Client: The site on this conjugative transposon protein mixes greasy and aromatic side chains with loops bearing amides and charges. How does a 75-residue minibinder cover the former while satisfying the latter?

The target is: MELKFVIPNMEKTFGNLEFAGEDKVVQRRINGQLTVLSRSYNLYSDVQRADDIVVVLPVEAGEKHFGFEERVKLVNPRITAEGYKIGTRGFTNYLLHADDMVKE

The starting binder is: DESLKEQFFISLGDGTIMVFNIPASIVSPELLKLFEEARNAKDPEKEAFKLYEKIKKLAPKPYFPFVAKEEDLNQ

Predicted starting complex, target first:
């Protein structure tokens, strides 16, 4: 797996972040057992007025339970560029990742 | 999804750059002109965020622009 990432300027990009709910849990069957690979969460940003920010956390971060609009911060945030192909066409998506999300 | 996305960059004048990843289906001569105007504005950062607000009305919402150091994006 080849991942490219960039460390964003968090203040200019997002400013203050607030918890906006759970998004997805990615699971895969490994050796007959369902294994959680990652969990993602919705965030609001006061800089981007963004209802559409999603952060992906690794399984090591555990389940996150915050109040709606509770102030949070990301641990070691980074943006990854994921390349993929559909037929012969290549595409690039940017995704926001972090090691953890904690109460601010 | 079959959408091809194009990358656009606006230098903010302080060593940082704002990165957009825009679905090709909404790229038009008018949008390209707006990017060029933002790049040449006296306050490119403000114009870039204003442009993002317009783009949000045209495109699906799983994407946001981000700011990073220009050197980190050097190709």

Consultant: We can compare candidates, each made from the best design so far and judged against it. The structures and their effects on binding are computed estimates, with no experimental test behind them.

Client: Does Asp14→Phe hurt binding?

Consultant: Yes, it hurts predicted binding, so Asp14 stays. This binder loop residue forms a salt bridge with target Lys12. Phenylalanine has no charge to offer, which may explain the loss, but the candidate has no reliable pose to inspect.

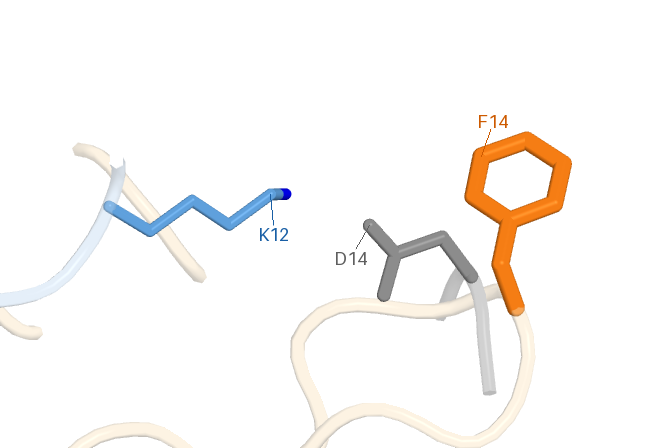
Asp14→Phe laid onto the earlier design's pose, with the old side chain gray, the new one orange and target Lys12 blue. In every panel, a dashed line is a polar contact in that particular model; the text counts only contacts that most of the models share.

Client: Does Thr16→Glu disrupt association with the target?

Consultant: No, association is predicted to improve, and Glu16 is carried forward. Threonine, on the binder's second strand, only grazes target Lys12. The longer, negative glutamate makes a salt bridge with it and a hydrogen bond to target Asn9. Binder Tyr63 also gains contacts with target Tyr94, Leu95 and Leu96.

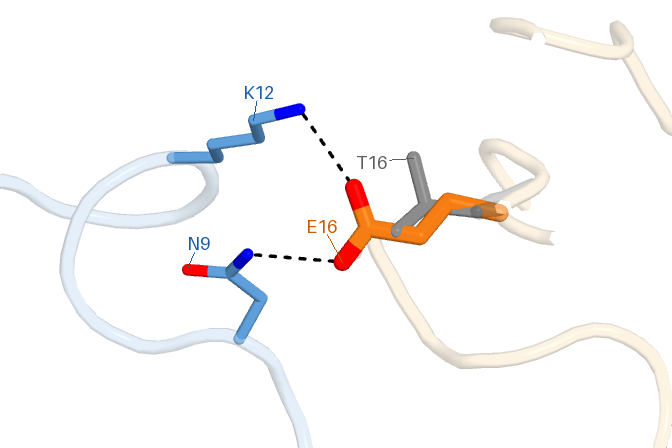
Thr16→Glu with target Asn9 and Lys12.

Client: Is Gln75→Gly harmful or helpful?

Consultant: Neither, by the predictions, so Gln75 stays. This terminal binder residue hydrogen-bonds through backbone to target Lys4, whereas glycine holds no lasting contact. Elsewhere, binder Tyr52 gains packing on target Gln48 while binder Tyr63 loses target Leu95 and Leu96. The terminal bond seems dispensable.

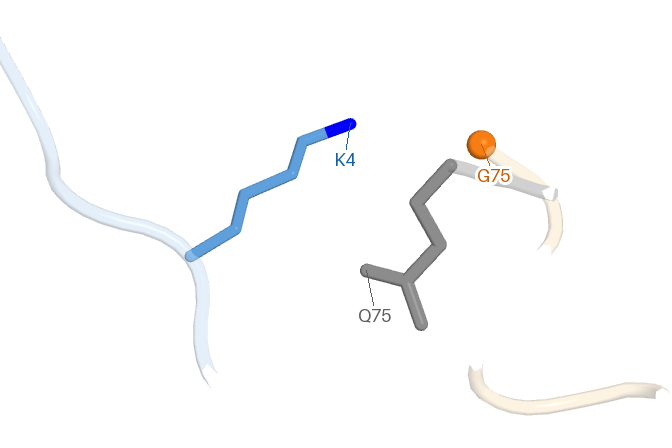
Gln75→Gly with target Lys4.

Client: Does Ser3→Thr hurt binding?

Consultant: No, modelled binding is essentially unchanged, and Ser3 stays. In the binder's opening loop, a backbone hydrogen bond to target Tyr84 gives way to a light touch on target Phe91. Binder Tyr63 again loses target Leu95 and Leu96 at no evident cost.

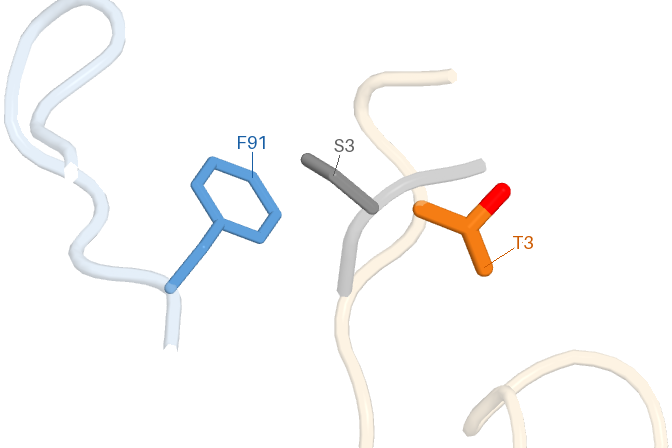
Ser3→Thr with target Phe91, the old binder laid onto the new pose.

Client: Does Gln7→Phe + Leu73→Lys disrupt association?

Consultant: Yes, predicted association is severely disrupted, and neither change is kept. Gln7, on the binder's first strand, hydrogen-bonds to target Tyr94 and rests against it, while binder loop residue Leu73 covers target Val6. Phenylalanine cannot make that bond, and lysine brings charge to a greasy contact. The candidate cannot be placed with confidence, and either change could be responsible.

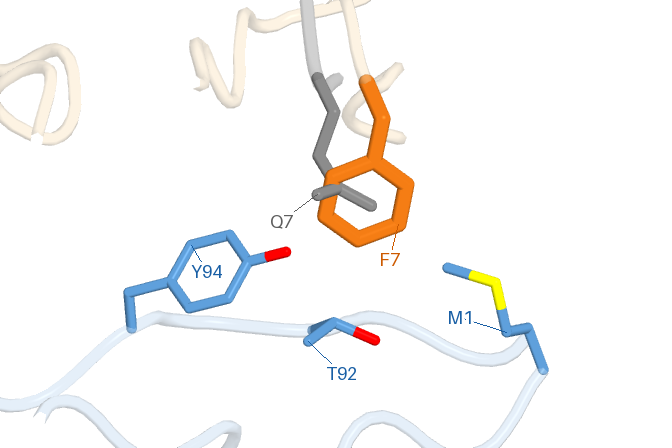
Gln7→Phe with target Met1, Thr92 and Tyr94.

Client: Is Asn21→Asp + Phe66→Asn harmful or helpful?

Consultant: Very harmful, the predictions suggest, and both are dropped. Binder Asn21, on the second strand, lies against target Tyr94, and binder Phe66, on the third, against target Ile79 and Tyr94. No dependable pose remains. Adding a charge and removing a ring could each spoil this largely nonpolar patch, but their effects cannot be separated here.

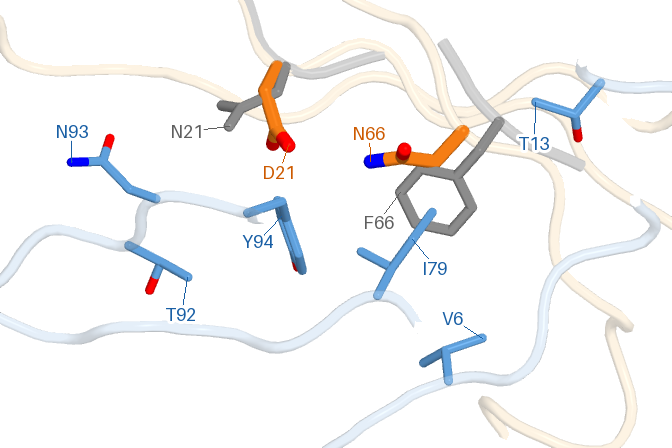
Asn21→Asp + Phe66→Asn laid onto the earlier design's pose, with target Val6, Thr13, Ile79, Thr92, Asn93 and Tyr94.

Client: Does Phe66→Arg hurt binding?

Consultant: Yes, computed binding is far worse, so Phe66 stays. The ring that meets target Ile79 and Tyr94 becomes a flexible, charged side chain, and the binder's placement becomes uncertain. Together with the asparagine candidate, this suggests that the position needs a hydrophobic group, since burying a polar one without partners is costly.

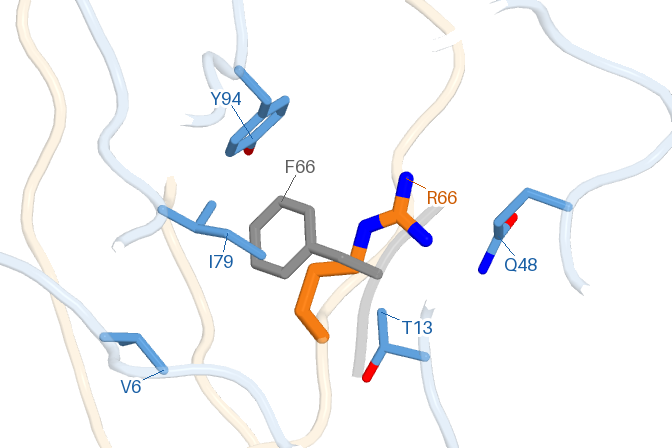
Phe66→Arg with target Val6, Thr13, Gln48, Ile79 and Tyr94.

Client: Does Val67→His disrupt association?

Consultant: Yes, the predicted disruption is large, and Val67 stays. On the binder's third strand, valine pairs backbone to backbone with target Asn9, makes a backbone hydrogen bond to target Thr13, and nestles against target Asn9 and Lys12. Histidine yields no trustworthy pose. Its larger, more polar ring may keep the backbones apart.

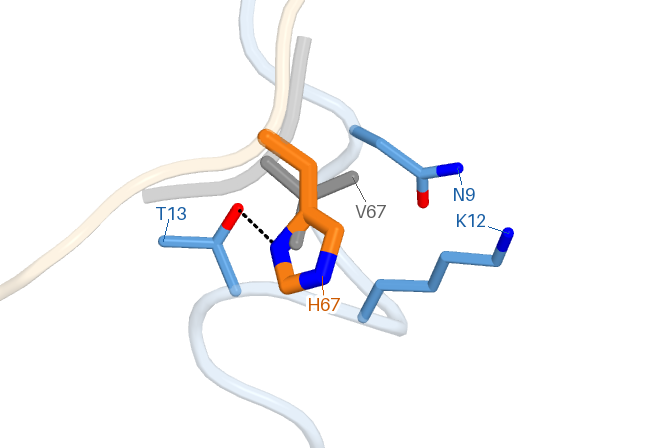
Val67→His with target Asn9, Lys12 and Thr13.

Client: Is Val67→Phe harmful or helpful?

Consultant: Harmful, as modelled, so valine is again retained. Phenylalanine is hydrophobic like valine, yet it too gives no convincing placement beside target Asn9, Lys12 and Thr13. Since both rings do worse, size and shape probably matter here. Valine is compact and branched, which suits a strand.

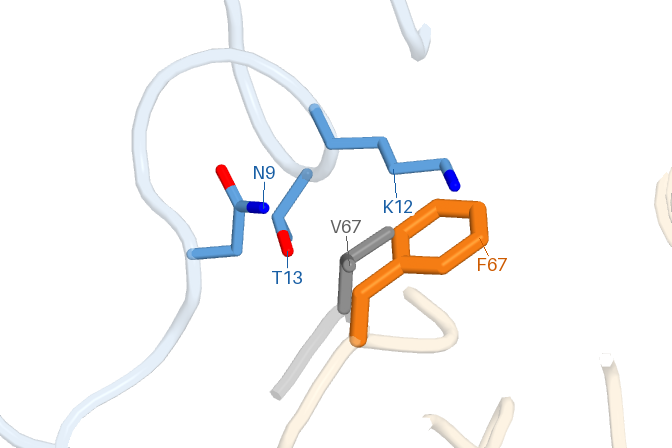
Val67→Phe with target Asn9, Lys12 and Thr13.

Client: Does Phe64→Val hurt binding?

Consultant: Yes, binding is expected to weaken, and the change is dropped. From a binder loop, Phe64 reaches a hydrophobic cluster of target Phe14, Ile53, Ile79 and Leu96. Valine keeps only Phe14 of these and otherwise meets the target's polar Gln48 and Asp51, so it seems too short. Binder Tyr63 also loses target Leu95 and Leu96.

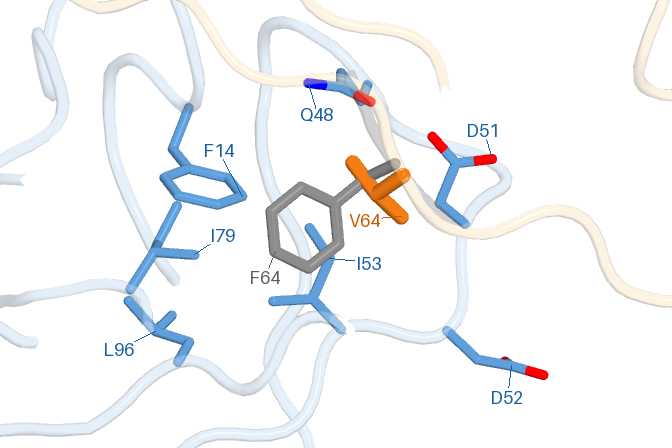
Phe64→Val with target Phe14, Gln48, Asp51, Asp52, Ile53, Ile79 and Leu96.

Client: Does Tyr63→Phe disrupt association?

Consultant: No, predicted association is about the same, and the best design so far stands. This binder loop tyrosine hydrogen-bonds to the backbone of target Tyr94 and Leu96 and leans on target Tyr94 and Leu95. Phenylalanine keeps no consistent contact, and binder Phe64 loses target Leu96. The contacts don't explain why this costs so little.

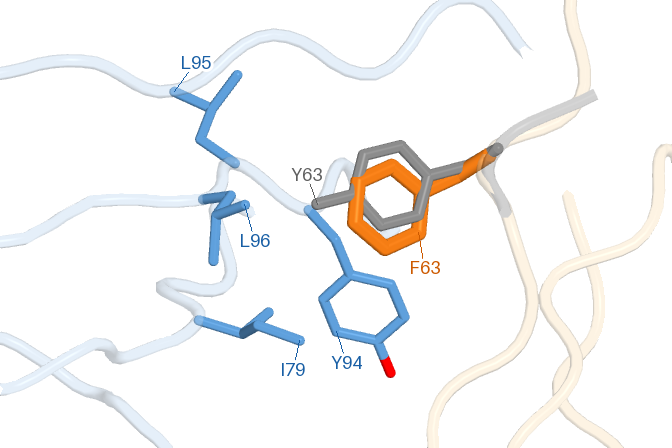
Tyr63→Phe with target Ile79, Tyr94, Leu95 and Leu96.

Client: Is Tyr52→Met harmful or helpful?

Consultant: Helpful, by the predictions, and Met52 joins the best design so far. On the binder's second helix, tyrosine only skims target Gln48 and Asp51. Methionine settles against Gln48, and binder Lys56 gains packing and a hydrogen bond there too. A slimmer, flexible side chain may let the helix fit better, although binder Tyr63 loses target Tyr94 and Leu95.

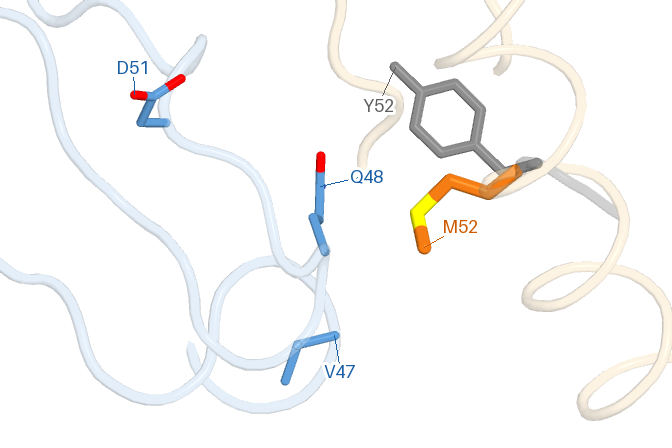
Tyr52→Met with target Val47, Gln48 and Asp51.

Client: With Met52 in place, does Tyr63→Phe hurt binding?

Consultant: No, it now helps predicted binding, and Phe63 is kept. Here binder Tyr63 merely brushes target Gln48, and phenylalanine brushes target Gln48 and Asp52. Such faint contacts don't explain the gain, though the hydroxyl now has no bonds to the target to lose. The same change can fare differently once its surroundings change.

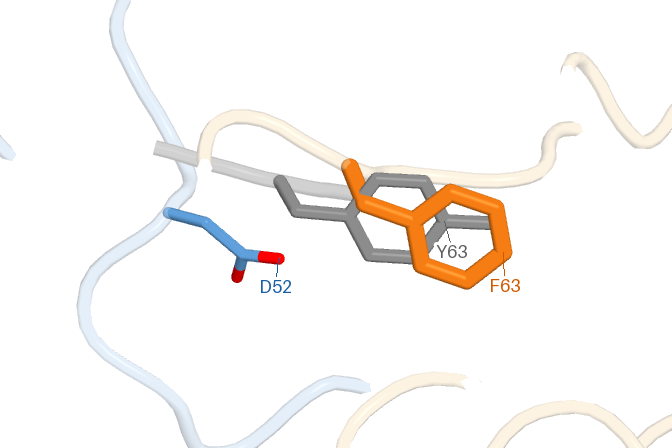
Tyr63→Phe with target Asp52.

Client: Does Leu73→Ala disrupt association?

Consultant: Yes, modelled association suffers greatly, so Leu73 stays. Leucine in the binder's tail rests on target Val6, which alanine hardly reaches. This single change suggests that hydrophobic bulk matters here, and it fits the earlier candidate carrying Lys73, without clearing that candidate's Gln7→Phe.

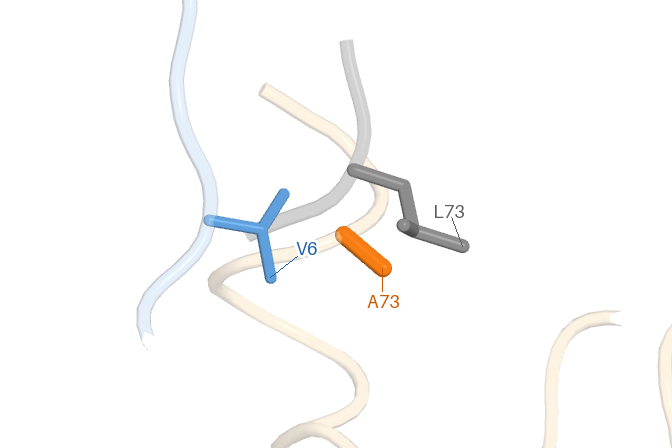
Leu73→Ala with target Val6.

Client: Is Lys61→Leu harmful or helpful?

Consultant: Harmful, as computed, and Lys61 stays. This binder loop lysine lies against target Asp51 and Asp52 and forms a salt bridge with Asp51. Leucine makes no sustained contact, probably because an acidic loop offers little to a greasy side chain.

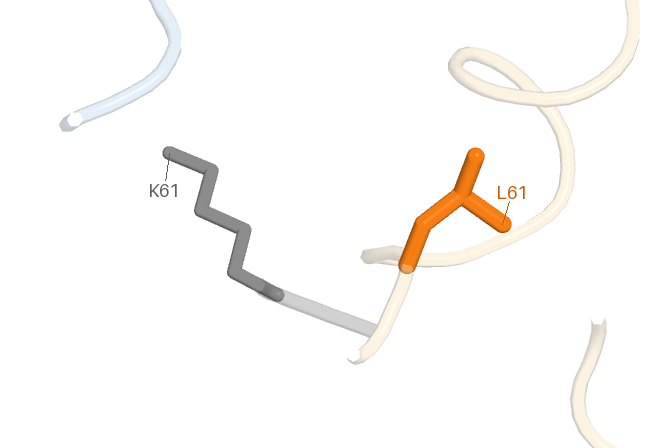
Lys61→Leu, the old binder laid onto the new pose, with no target residue close enough to draw.

Client: Does Asp72→Tyr hurt binding?

Consultant: Yes, predicted binding falls, so Asp72 stays. In the binder's tail, aspartate scarcely meets target Val6, while tyrosine sits against target Ile7. That added contact doesn't explain the loss, and it shows that touching more of the target need not improve a design.

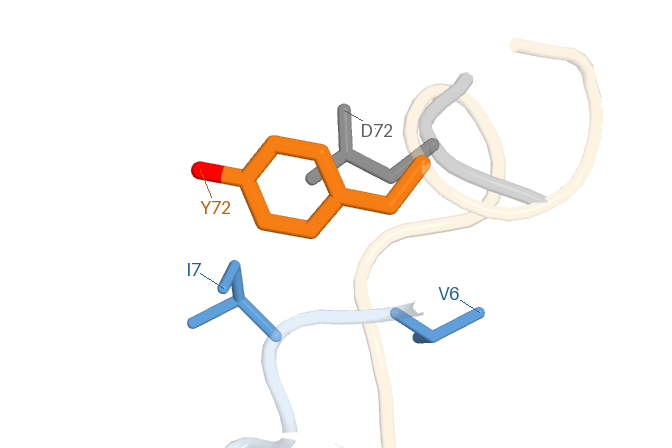
Asp72→Tyr with target Val6 and Ile7.

Client: Does Pro62→Gly + Phe64→Met disrupt association?

Consultant: No, association is predicted to strengthen, and both loop changes are carried forward. Binder Pro62 only grazes target Asp52, and glycine has no stable contact. Binder Met64 keeps the ring's current partners, target Phe14, Ile79, Tyr94 and Leu95, and adds target Ile53. Binder Pro65 also gains packing on target Gln48. A looser loop and a pliable side chain may fit the cluster better, but neither change can be credited alone.

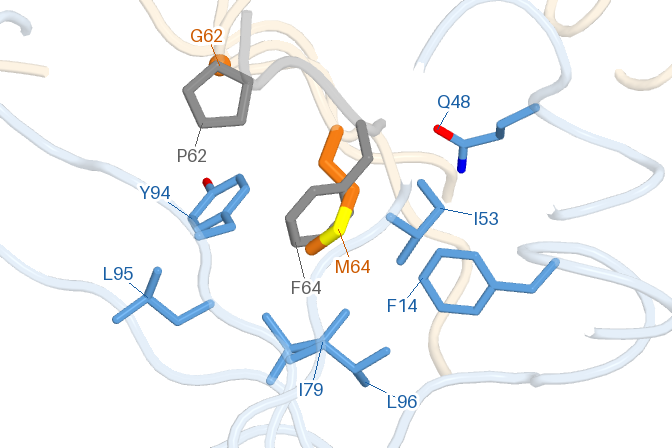
Pro62→Gly + Phe64→Met with target Phe14, Gln48, Ile53, Ile79, Tyr94, Leu95 and Leu96.

Client: Is Asp1→Tyr + Leu4→Asn harmful or helpful?

Consultant: Harmful, the predictions indicate, and neither is kept. In the binder's opening loop, Asp1 makes a backbone hydrogen bond to target Asn93, and Leu4 covers target Gly90 and Phe91. Tyrosine finds no regular partner, and asparagine retains only Phe91. Binder Asn21 also loses its bond to the backbone of target Thr92, and binder Phe66 loses target Val6. Either change could be the cause.

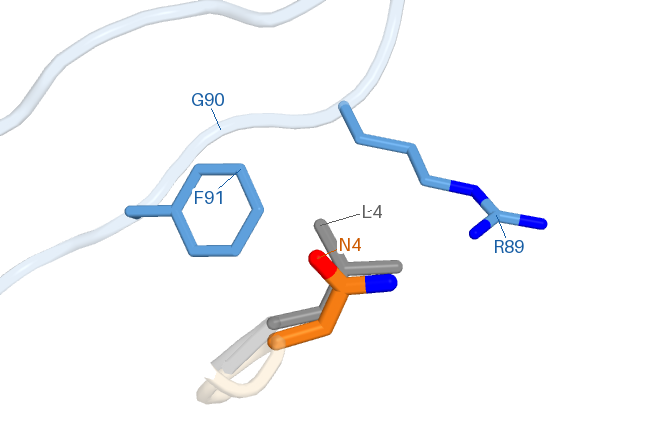
Leu4→Asn with target Arg89, Gly90 and Phe91.

Client: Which design comes out best overall?

Consultant: The one with Thr16→Glu + Tyr52→Met + Pro62→Gly + Tyr63→Phe + Phe64→Met. Its predicted binding is far better than the starting binder's, and its interface is modelled with confidence.

Its sequence is: DESLKEQFFISLGDGEIMVFNIPASIVSPELLKLFEEARNAKDPEKEAFKLMEKIKKLAPKGFMPFVAKEEDLNQ

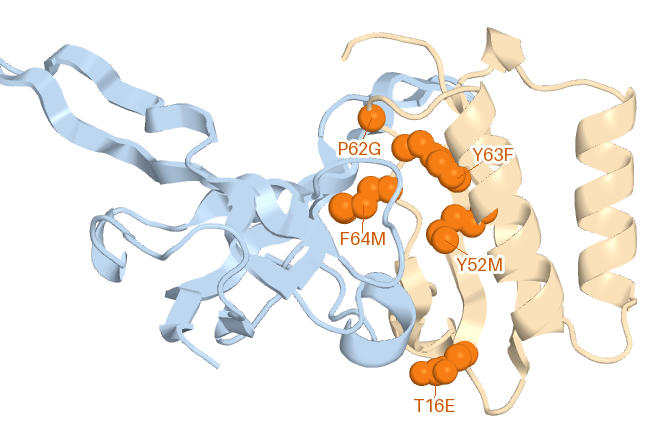
The whole final complex, with the target pale blue, the binder pale orange and the side chains that differ from the start as orange spheres.

Client: What does this target want from a binder?

Consultant: The predictions favor a hydrophobic center with well-matched shapes. Binder position 64 suits a long nonpolar side chain, methionine or phenylalanine, reaching the cluster around target Phe14 and Ile79. Binder Phe66 covers target Val6, Ile79 and Tyr94, and binder Leu73 also covers Val6. A compact valine suits position 67, where the backbone pairs with target Asn9.

Around that center, they favor complementary polar groups: acidic side chains at binder positions 14 and 16 near target Lys12, and lysine at 61 near the target's acidic loop. Binder Met52 fits against target Gln48. Binder Leu4, Gln7 and Asn21 line the target stretch from Gly90 to Tyr94, though the evidence for them comes only from paired changes.

They disfavor polar or charged side chains at binder position 66, rings at 67, short side chains at 64 or 73, tyrosine at 72, and greasy replacements for the charges at 14 and 61.